The target is a CsbD-like domain-containing protein from Herbaspirillum: MNRNMIAGQAQVVVGKVQEKLAVLIGHSELQRAAYRRQTQGRITHAVGEAQDLIRRSLRHRRAST

The starting antibody Fv, with its heavy (HC) and light (LC) chains each numbered sequentially: VH: QVQLVQSGAEVKKPGASVKVSCKASGYTYTDYLMNWVRQATGQGLEWMGWMLFDSGITGYAQKFQGRVTMTRNTSISTAYMELSSLRSEDTAVYYCARFDVIRIGGEYVIFEVWGQGTTVTVSS VL: QSVLTQPPSVSAAPGQKVTISCSGSSSIIGSYNVYWYQQLPGTAPKLLIYSNNKRQSGIPDRFSGSKSGTSATLGITGLQTGDEADYYCGTFVVSLTVELVFGGGTKLTVL

Computed backbone of the complex, before any changes:
């Protein structure tokens, strides 16, 4: 996995923990912040996935030439 | 209908360790919080820690820091609680309790299910 | 040494109403959600009320929860002999981590 995939996954995991805990304690602003963190993490991970697919496609073309 | 089935009763000597299992059945959802709670005979409930089942991230009660380890095996939907350096005062019924925190239409709904309990007896 | 204080016992006749109190500091009861659990003799606890006043799915509406200032209250109307149990309040509080703290429990006797 590239750096964006790793960072995005970590951000989603942290956001999930924060969301669950915020709901349990009853902190509405922290709930919303945790949800945003998960969304940003998913976006960052998707960027990493796209970058990895592009790099693999470029290596495949070089290998077949 | 989610059910939690715990491993059978254990008898241990002081200084040993015990590992209690808690298997979830009923569906494959893994985004839930597993709690472990114990209760000595005639006593109240004592929280030991939580684990986010999906990631394995934990938070332990200060009393159990260094003695408790909570783990899981996602492929068989099973959570584990291991307590080391057992003492006679660790004799209790140990429960797993699953918190499902579900977001429906911007609201949060909590469903909670408990296992049947596992008796751990620590005696010389 | 309880963060949450409950009366050790309460009693009432079938069909009557009873309340069970859970007292703490304003920094605990006032700041964090309160939960209520029923433990029937020889069984695991069951969540009745979450987030101060919300019933878990399948819990009859004769069970209710409220919170004001430094106190939370579980209300039970139309008492049945099957309601005889230990009742615990709980709250998730912030310390080094988020911890679940239970009250000492209240034994309800239905006479």
């Amino acid at each position: 996995m590239n750096r964006n995939m790793i960072a995005g996954q970590a951000q989603v995991v942290v956001g999930k923990v924060q969301e669950k805990l915020a709901v349990l304690i009853g902190h509405s602003e922290l709930q919303r912040a945790a949800y945003r963190r998960q969304t940003q993490g998913r976006i960052t991970h998707a960027v990493g996935e796209a970058q990895d697919l592009i790099r693999r496609s470029l290596r495949h073309r070089r290998a077949s030439t | 209908q989610v059910q939690l089935v715990q491993s059978g009763a254990e008898v241990k000597k002081p200084g040993a360790s015990v590992k209690v299992s808690c298997k979830a059945s009923g569906y494959t959802y893994t985004d839930y919080l597993m709690n472990w709670v114990r209760q000595a005979t005639g006593q109240g409930l004592e929280w030991m820690g939580w684990m986010l089942f999906d990631s394995g991230i934990t938070g332990y009660a200060q009393k159990f820091q260094g003695r408790v380890t909570m783990t899981r095996n996602t492929s068989i939907s099973t959570a584990y609680m291991e307590l080391s350096s057992l003492r006679s005062e660790d004799t209790a019924v140990y429960y797993c309790a699953r918190f499902d925190v579900i977001r429906i239409g911007g609201e949060y709904v909590i469903f909670e299910v408990w296992g049947q309990g596992t008796t751990v007896t620590v005696s010389s | 040494q309880s963060v949450l204080t409950q009366p050790p016992s309460v009693s009432a006749a079938p069909g009557q109403k009873v309340t069970i109190s859970c007292s703490g500091s304003s920094s605990i009861i006032g700041s964090y959600n309160v939960y209520w659990y029923q433990q029937l003799p020889g069984t695991a606890p069951k969540l009745l009320i979450y987030s101060n006043n919300k019933r878990q799915s399948g819990i009859p509406d004769r069970f209710s929860g409220s919170k004001s200032g430094t106190s939370a209250t579980l209300g039970i109307t139309g008492l049945q002999t099957g309601d005889e149990a230990d009742y615990y309040c709980g709250t998730f509080v912030v310390s080094l981590t988020v911890e679940l703290v239970f009250g000492g429990g209240t034994k309800l006797t239905v006479l």

All structures and binding effects here, however believable, are computed predictions rather than measurements.

What happens when HC Ile57→Val, HC Tyr108→Ile and LC Asn33→Val are made together? Predicted binding is reduced, so the starting design remains the baseline. HC Tyr108, in CDR-H3, hydrogen-bonds to target Glu19 and rests against Val23 and Gln31. LC Asn33, in CDR-L1, bonds to the target backbone at Val23 and Ile25, while HC Ile57 makes only glancing contact. The variant has no reliable bound model, and no single replacement can be blamed.

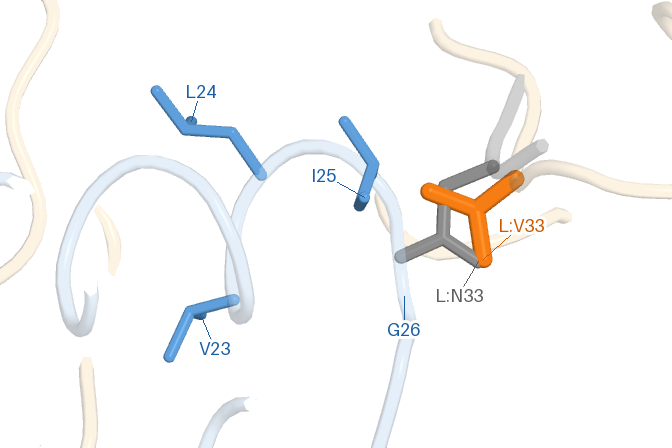
LC Asn33→Val beside target Val23 through Gly26, with the old side chain gray, the new one orange and target residues blue. Each close-up shows one of several predicted models, with close polar atoms joined by dashes; the text follows the consensus of the predictions, so the two can differ.

Does the bulkier HC Ile57→Trp make a difference? It is predicted to be harmless, but brings no gain and is not kept. Isoleucine at this CDR-H2 position grazes target Val13 and Val17, whereas tryptophan settles against Val14 and Val17. Extra hydrophobic contact here seems to count for little.

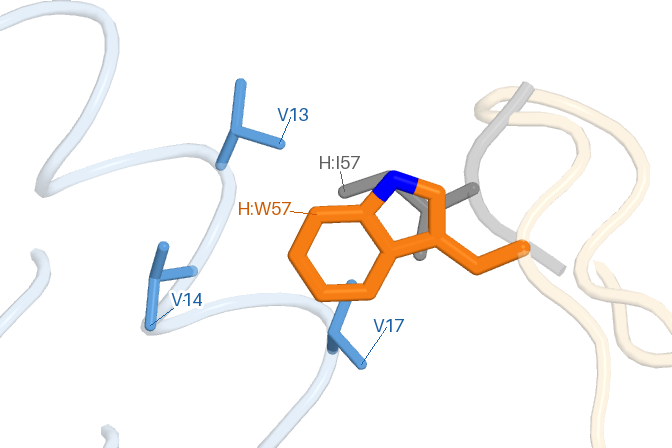
HC Ile57→Trp near target Val13, Val14 and Val17.

How does HC Tyr108→Arg fare? It is expected to hurt. Arginine could in principle pair with target Glu19, but no dependable complex emerges. The tyrosine probably suits this spot because it combines a hydrogen bond with a flat ring to lay against the helix.

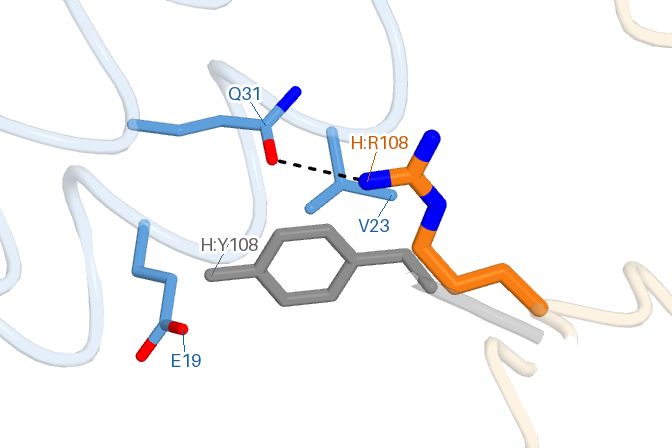
HC Tyr108→Arg with target Glu19, Val23 and Gln31.

What about LC Tyr35→Trp, in CDR-L1? Predicted binding is unchanged, and the baseline stands. Tryptophan still leans on target Leu24 but gives up the hydrogen bond to its backbone, and LC Asn33 loses its bond to target Val23. New contacts from HC Asp31 and HC Leu33 to target Lys16 and Lys20, respectively, may compensate.

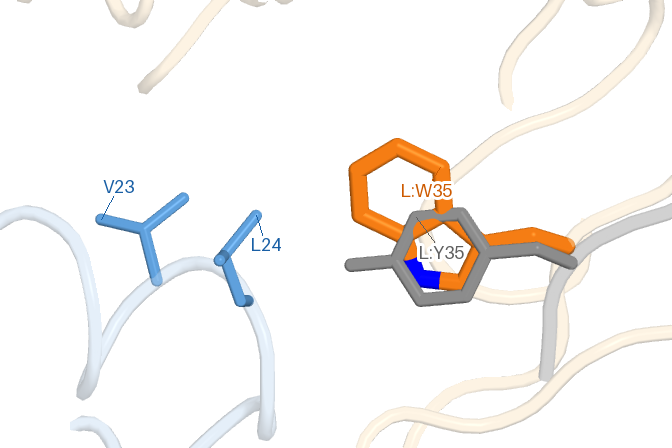
LC Tyr35→Trp beside target Val23 and Leu24.

What comes of combining HC Leu33→Met, HC Arg103→Phe and HC Tyr108→Phe? The set is predicted to be harmful. The first two original residues only brush the target, while phenylalanine at HC 108 lacks tyrosine's hydroxyl for bonding to target Glu19. That loss is a reasonable suspect, but with three replacements and no trustworthy structure, the cause stays open.

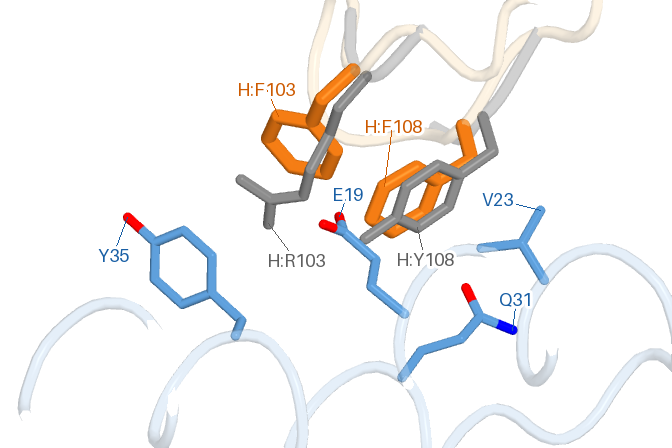
HC Tyr108→Phe and HC Arg103→Phe with target Glu19, Val23, Gln31 and Tyr35.

Can a flexible side chain serve, as in LC Tyr35→Met? Predicted binding is reduced. Methionine cannot reproduce tyrosine's hydrogen bond to the target Leu24 backbone, and its placement is uncertain. Since tryptophan also drops that bond and is tolerated, the missing aromatic ring is the likelier problem.

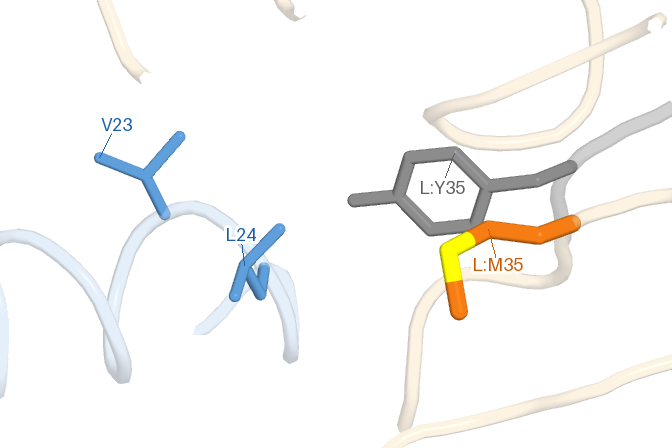
LC Tyr35→Met beside target Val23 and Leu24.

How do HC Leu33→Phe, LC Asn33→Ile and LC Phe92→Tyr behave together? They are expected neither to help nor to hurt, and the set is not kept. HC Phe33 reaches target Lys20, Leu21 and Leu24, where leucine only skimmed Leu24. LC Ile33 touches target Ile25 and Gly26 without asparagine's hydrogen bonds, and LC Tyr92 keeps phenylalanine's partners. Meanwhile, HC Asp31 loses its salt bridge to target Lys20, and LC Tyr32 and LC Tyr35 lose packing, so gains and losses may cancel.

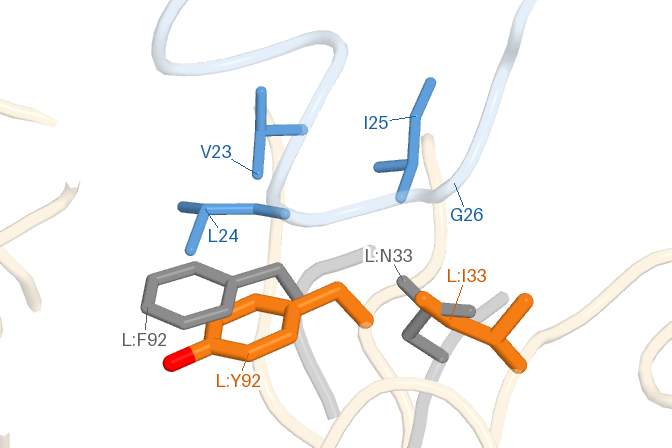
LC Asn33→Ile and LC Phe92→Tyr around target Val23 through Gly26.

What does HC Ile57→Val do alone? It leaves predicted binding unchanged, so isoleucine stays. Valine sits more firmly against target Val17, while LC Val98 slips off target Ile25. The first trial's setback therefore probably involves one or both of its other replacements.

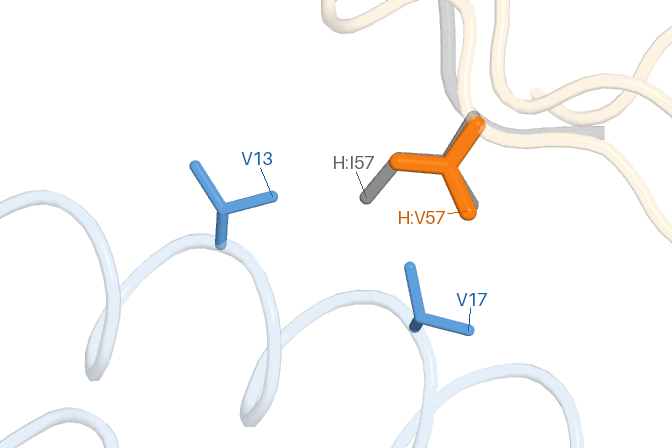
HC Ile57→Val near target Val13 and Val17.

And LC Phe92→Tyr alone? Predicted binding is improved, and this becomes the baseline. Either ring in this CDR-L3 position lies against target Leu24 and Ile25. Elsewhere, HC Ile110 gains contact with target Val23 and LC Tyr35 loses its packing against Leu24. The added hydroxyl shows no bond to the target, so the contacts do not clearly explain the gain.

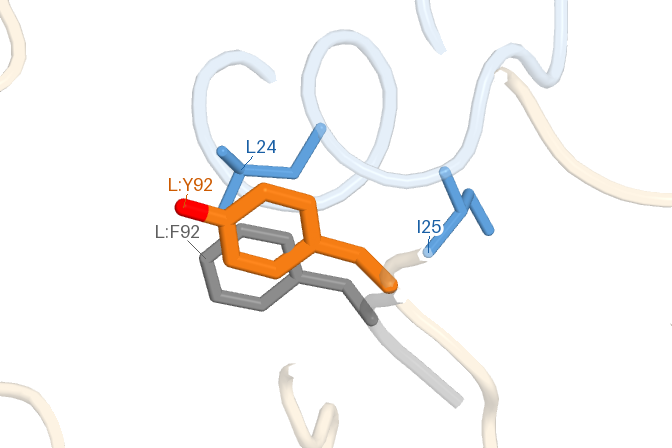
LC Phe92→Tyr with target Leu24 and Ile25.

What follows from HC Arg103→Lys, LC Tyr32→Ser and LC Gln56→Leu? The trio is predicted to be harmless, without earning a place in the baseline. Lysine lets go of target Tyr35, serine scarcely reaches target Ile25, and LC 56 has no lasting contact either way. Other contacts shift, including a new backbone hydrogen bond between HC Asp31 and target Lys20, which may offset the losses.

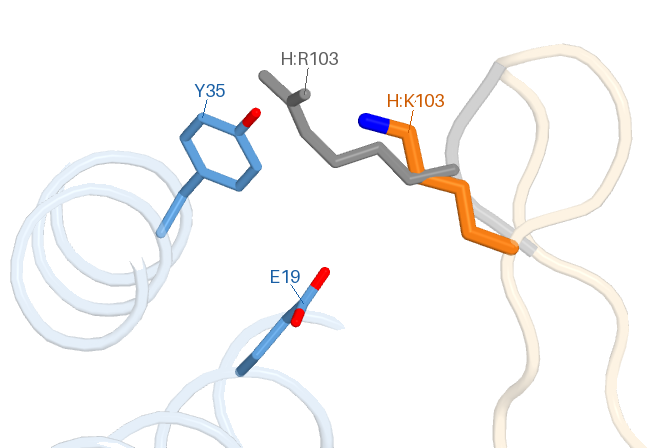
HC Arg103→Lys near target Glu19 and Tyr35.

How does CDR-H2 respond to HC Leu52→Tyr? This replacement is expected to help and is carried forward. Tyrosine keeps leucine's contacts with target Val17 and Lys20 and extends to Val13, one helical turn further along. HC Leu33, HC Trp50 and LC Tyr35 also gain packing. The larger ring plausibly covers this face of the helix more fully.

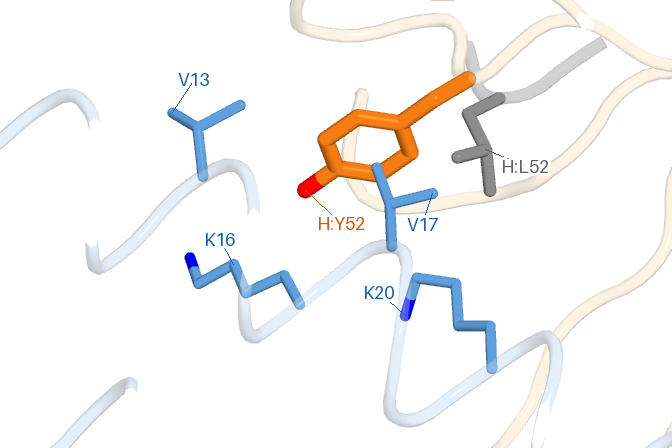
HC Leu52→Tyr along target Val13, Lys16, Val17 and Lys20.

Does a ring suit CDR-H1, with HC Asp31→Tyr? It is predicted to be harmful, and aspartate stays. The backbone hydrogen bond to target Lys20 survives, but the salt bridge disappears. New contacts from HC Val101 to target Lys20 and Leu24 do not make up the difference, suggesting that negative charge matters here.

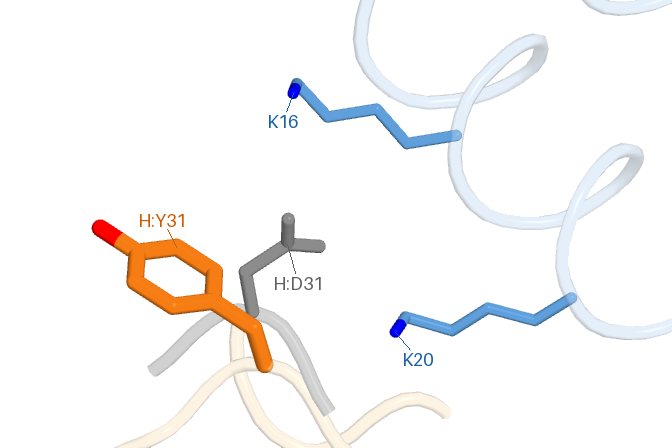
HC Asp31→Tyr facing target Lys16 and Lys20.

What is the effect of removing a hydroxyl through LC Tyr32→Phe? Predicted binding is unchanged, as is the baseline. Both rings rest on target Ile25, so the hydroxyl appears dispensable.

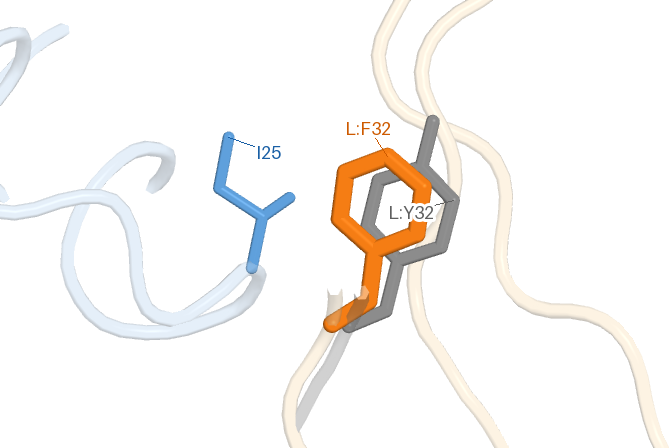
LC Tyr32→Phe next to target Ile25.

What about its neighbor, with LC Asn33→Pro? Proline is predicted to be helpful and joins the baseline. It retains contact with target Ile25 and Gly26 while giving up the backbone bonds to Val23 and Ile25. HC Asp31 also gains a salt bridge to target Lys16. Proline's rigid ring may hold CDR-L1 in a shape that fits the end of the target helix.

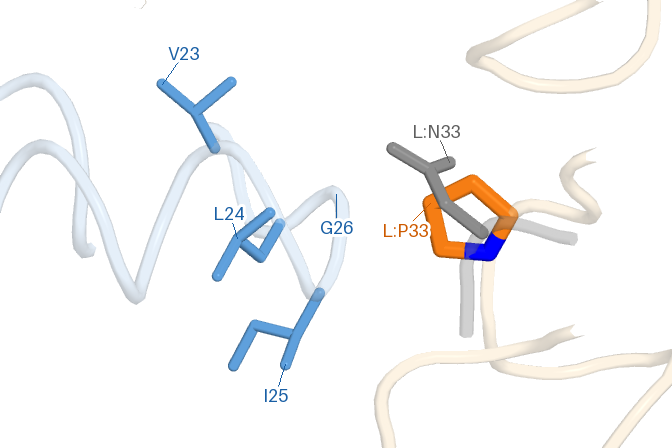
LC Asn33→Pro beside target Val23 through Gly26.

How is a positive charge received in LC Tyr92→Lys? Predicted binding is sharply reduced. Tyrosine contacts target Leu24 in this baseline, and lysine touches both Leu24 and Ile25, so lost reach is not the explanation. More likely, placing a charge against these hydrophobic residues, with no aromatic ring to cover them, is costly.

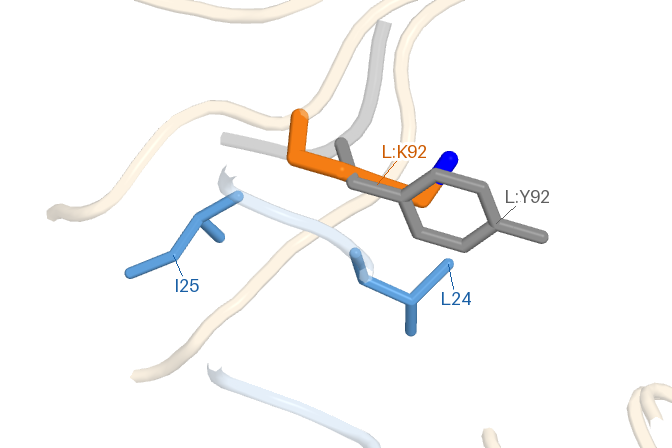
LC Tyr92→Lys with target Leu24 and Ile25.

Where does LC Pro33→Ser lead? It is expected to hurt. Serine restores the backbone-to-backbone bond with target Ile25 but loses proline's packing against Ile25 and Gly26. LC Tyr92 picks up target Ile25, while HC Val101 releases Lys20. The recovered bond seems worth less than proline's shape.

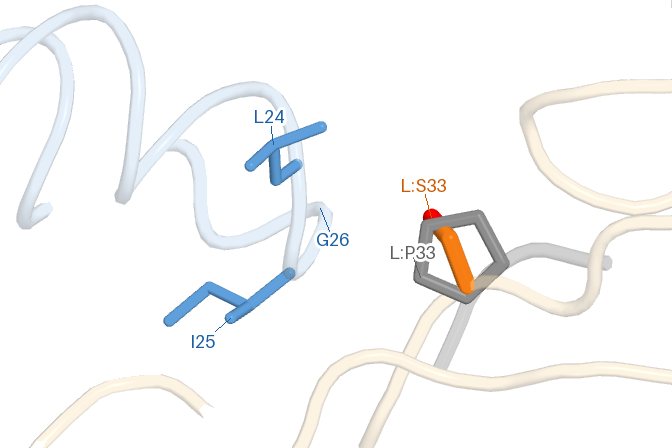
LC Pro33→Ser near target Leu24, Ile25 and Gly26.

How does LC Pro33→Asp compare with the baseline? Predicted binding is reduced, so proline remains. Aspartate makes the backbone bond to target Ile25 and keeps the packing against Ile25 and Gly26, so contacts alone do not account for the result. Greater loop flexibility or an unpaired charge could be responsible.

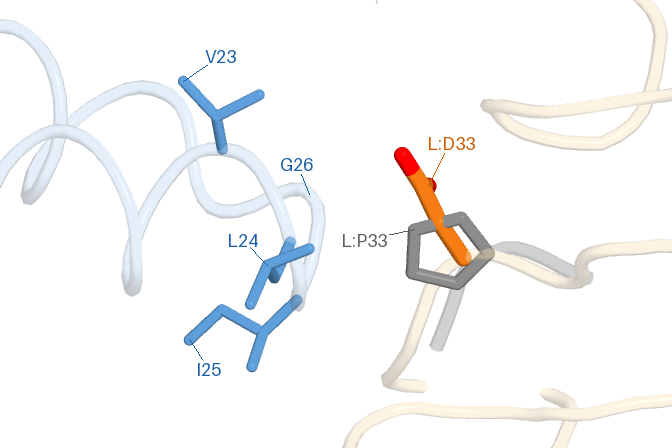
LC Pro33→Asp beside target Val23 through Gly26.

What do HC Asp54→Tyr, HC Phe99→Val and LC Val94→Asn do together? The combination is predicted to be helpful, and all three are kept. HC Tyr54 reaches target Val13, where aspartate had no stable contact. HC Val99 only grazes target Leu24, which phenylalanine pressed against, and LC Asn94 preserves valine's contact with target Ile25. HC Ile110 also leaves target Val23. The new ring is an appealing explanation, but no trial isolates it.

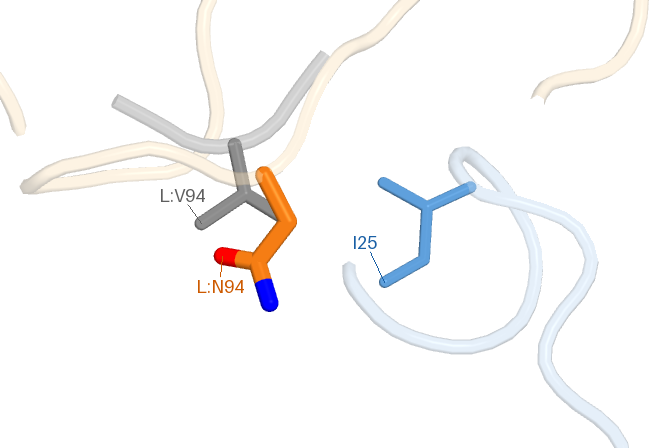
LC Val94→Asn next to target Ile25.

This last variant is the best overall, with predicted binding far better than the start and a moderately confident modelled interface. It carries HC Leu52→Tyr, HC Asp54→Tyr, HC Phe99→Val, LC Asn33→Pro, LC Phe92→Tyr and LC Val94→Asn.

Its sequence: VH: QVQLVQSGAEVKKPGASVKVSCKASGYTYTDYLMNWVRQATGQGLEWMGWMYFYSGITGYAQKFQGRVTMTRNTSISTAYMELSSLRSEDTAVYYCARVDVIRIGGEYVIFEVWGQGTTVTVSS VL: QSVLTQPPSVSAAPGQKVTISCSGSSSIIGSYPVYWYQQLPGTAPKLLIYSNNKRQSGIPDRFSGSKSGTSATLGITGLQTGDEADYYCGTYVNSLTVELVFGGGTKLTVL

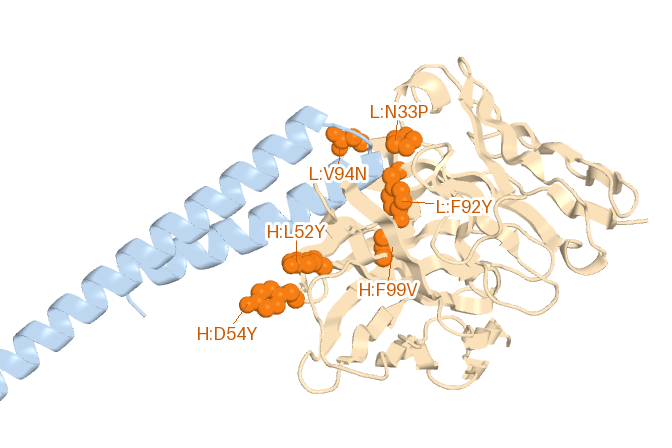
The whole final complex, with the target pale blue, the binder pale orange and side chains that differ from the start as orange spheres.

The predictions favor a binder that covers the target's hydrophobic stripe of Val13, Val17, Leu21, Leu24 and Ile25, largely with aromatic side chains. HC Trp50, Tyr52 and Tyr54 take one end, while LC Tyr92, LC Val98 and an aromatic residue at LC 35 take the other. Where the helix ends, proline is preferred at LC 33. Alongside the stripe, the models favor a negative charge at HC 31 for target Lys16 and Lys20, and tyrosine at HC 108 for target Glu19 and Val23. HC 57 and LC 32 allow some variety.

The same predictions argue against lysine at LC 92, arginine at HC 108, methionine at LC 35, serine or aspartate in place of LC Pro33, and trading the charge of HC Asp31 for a ring.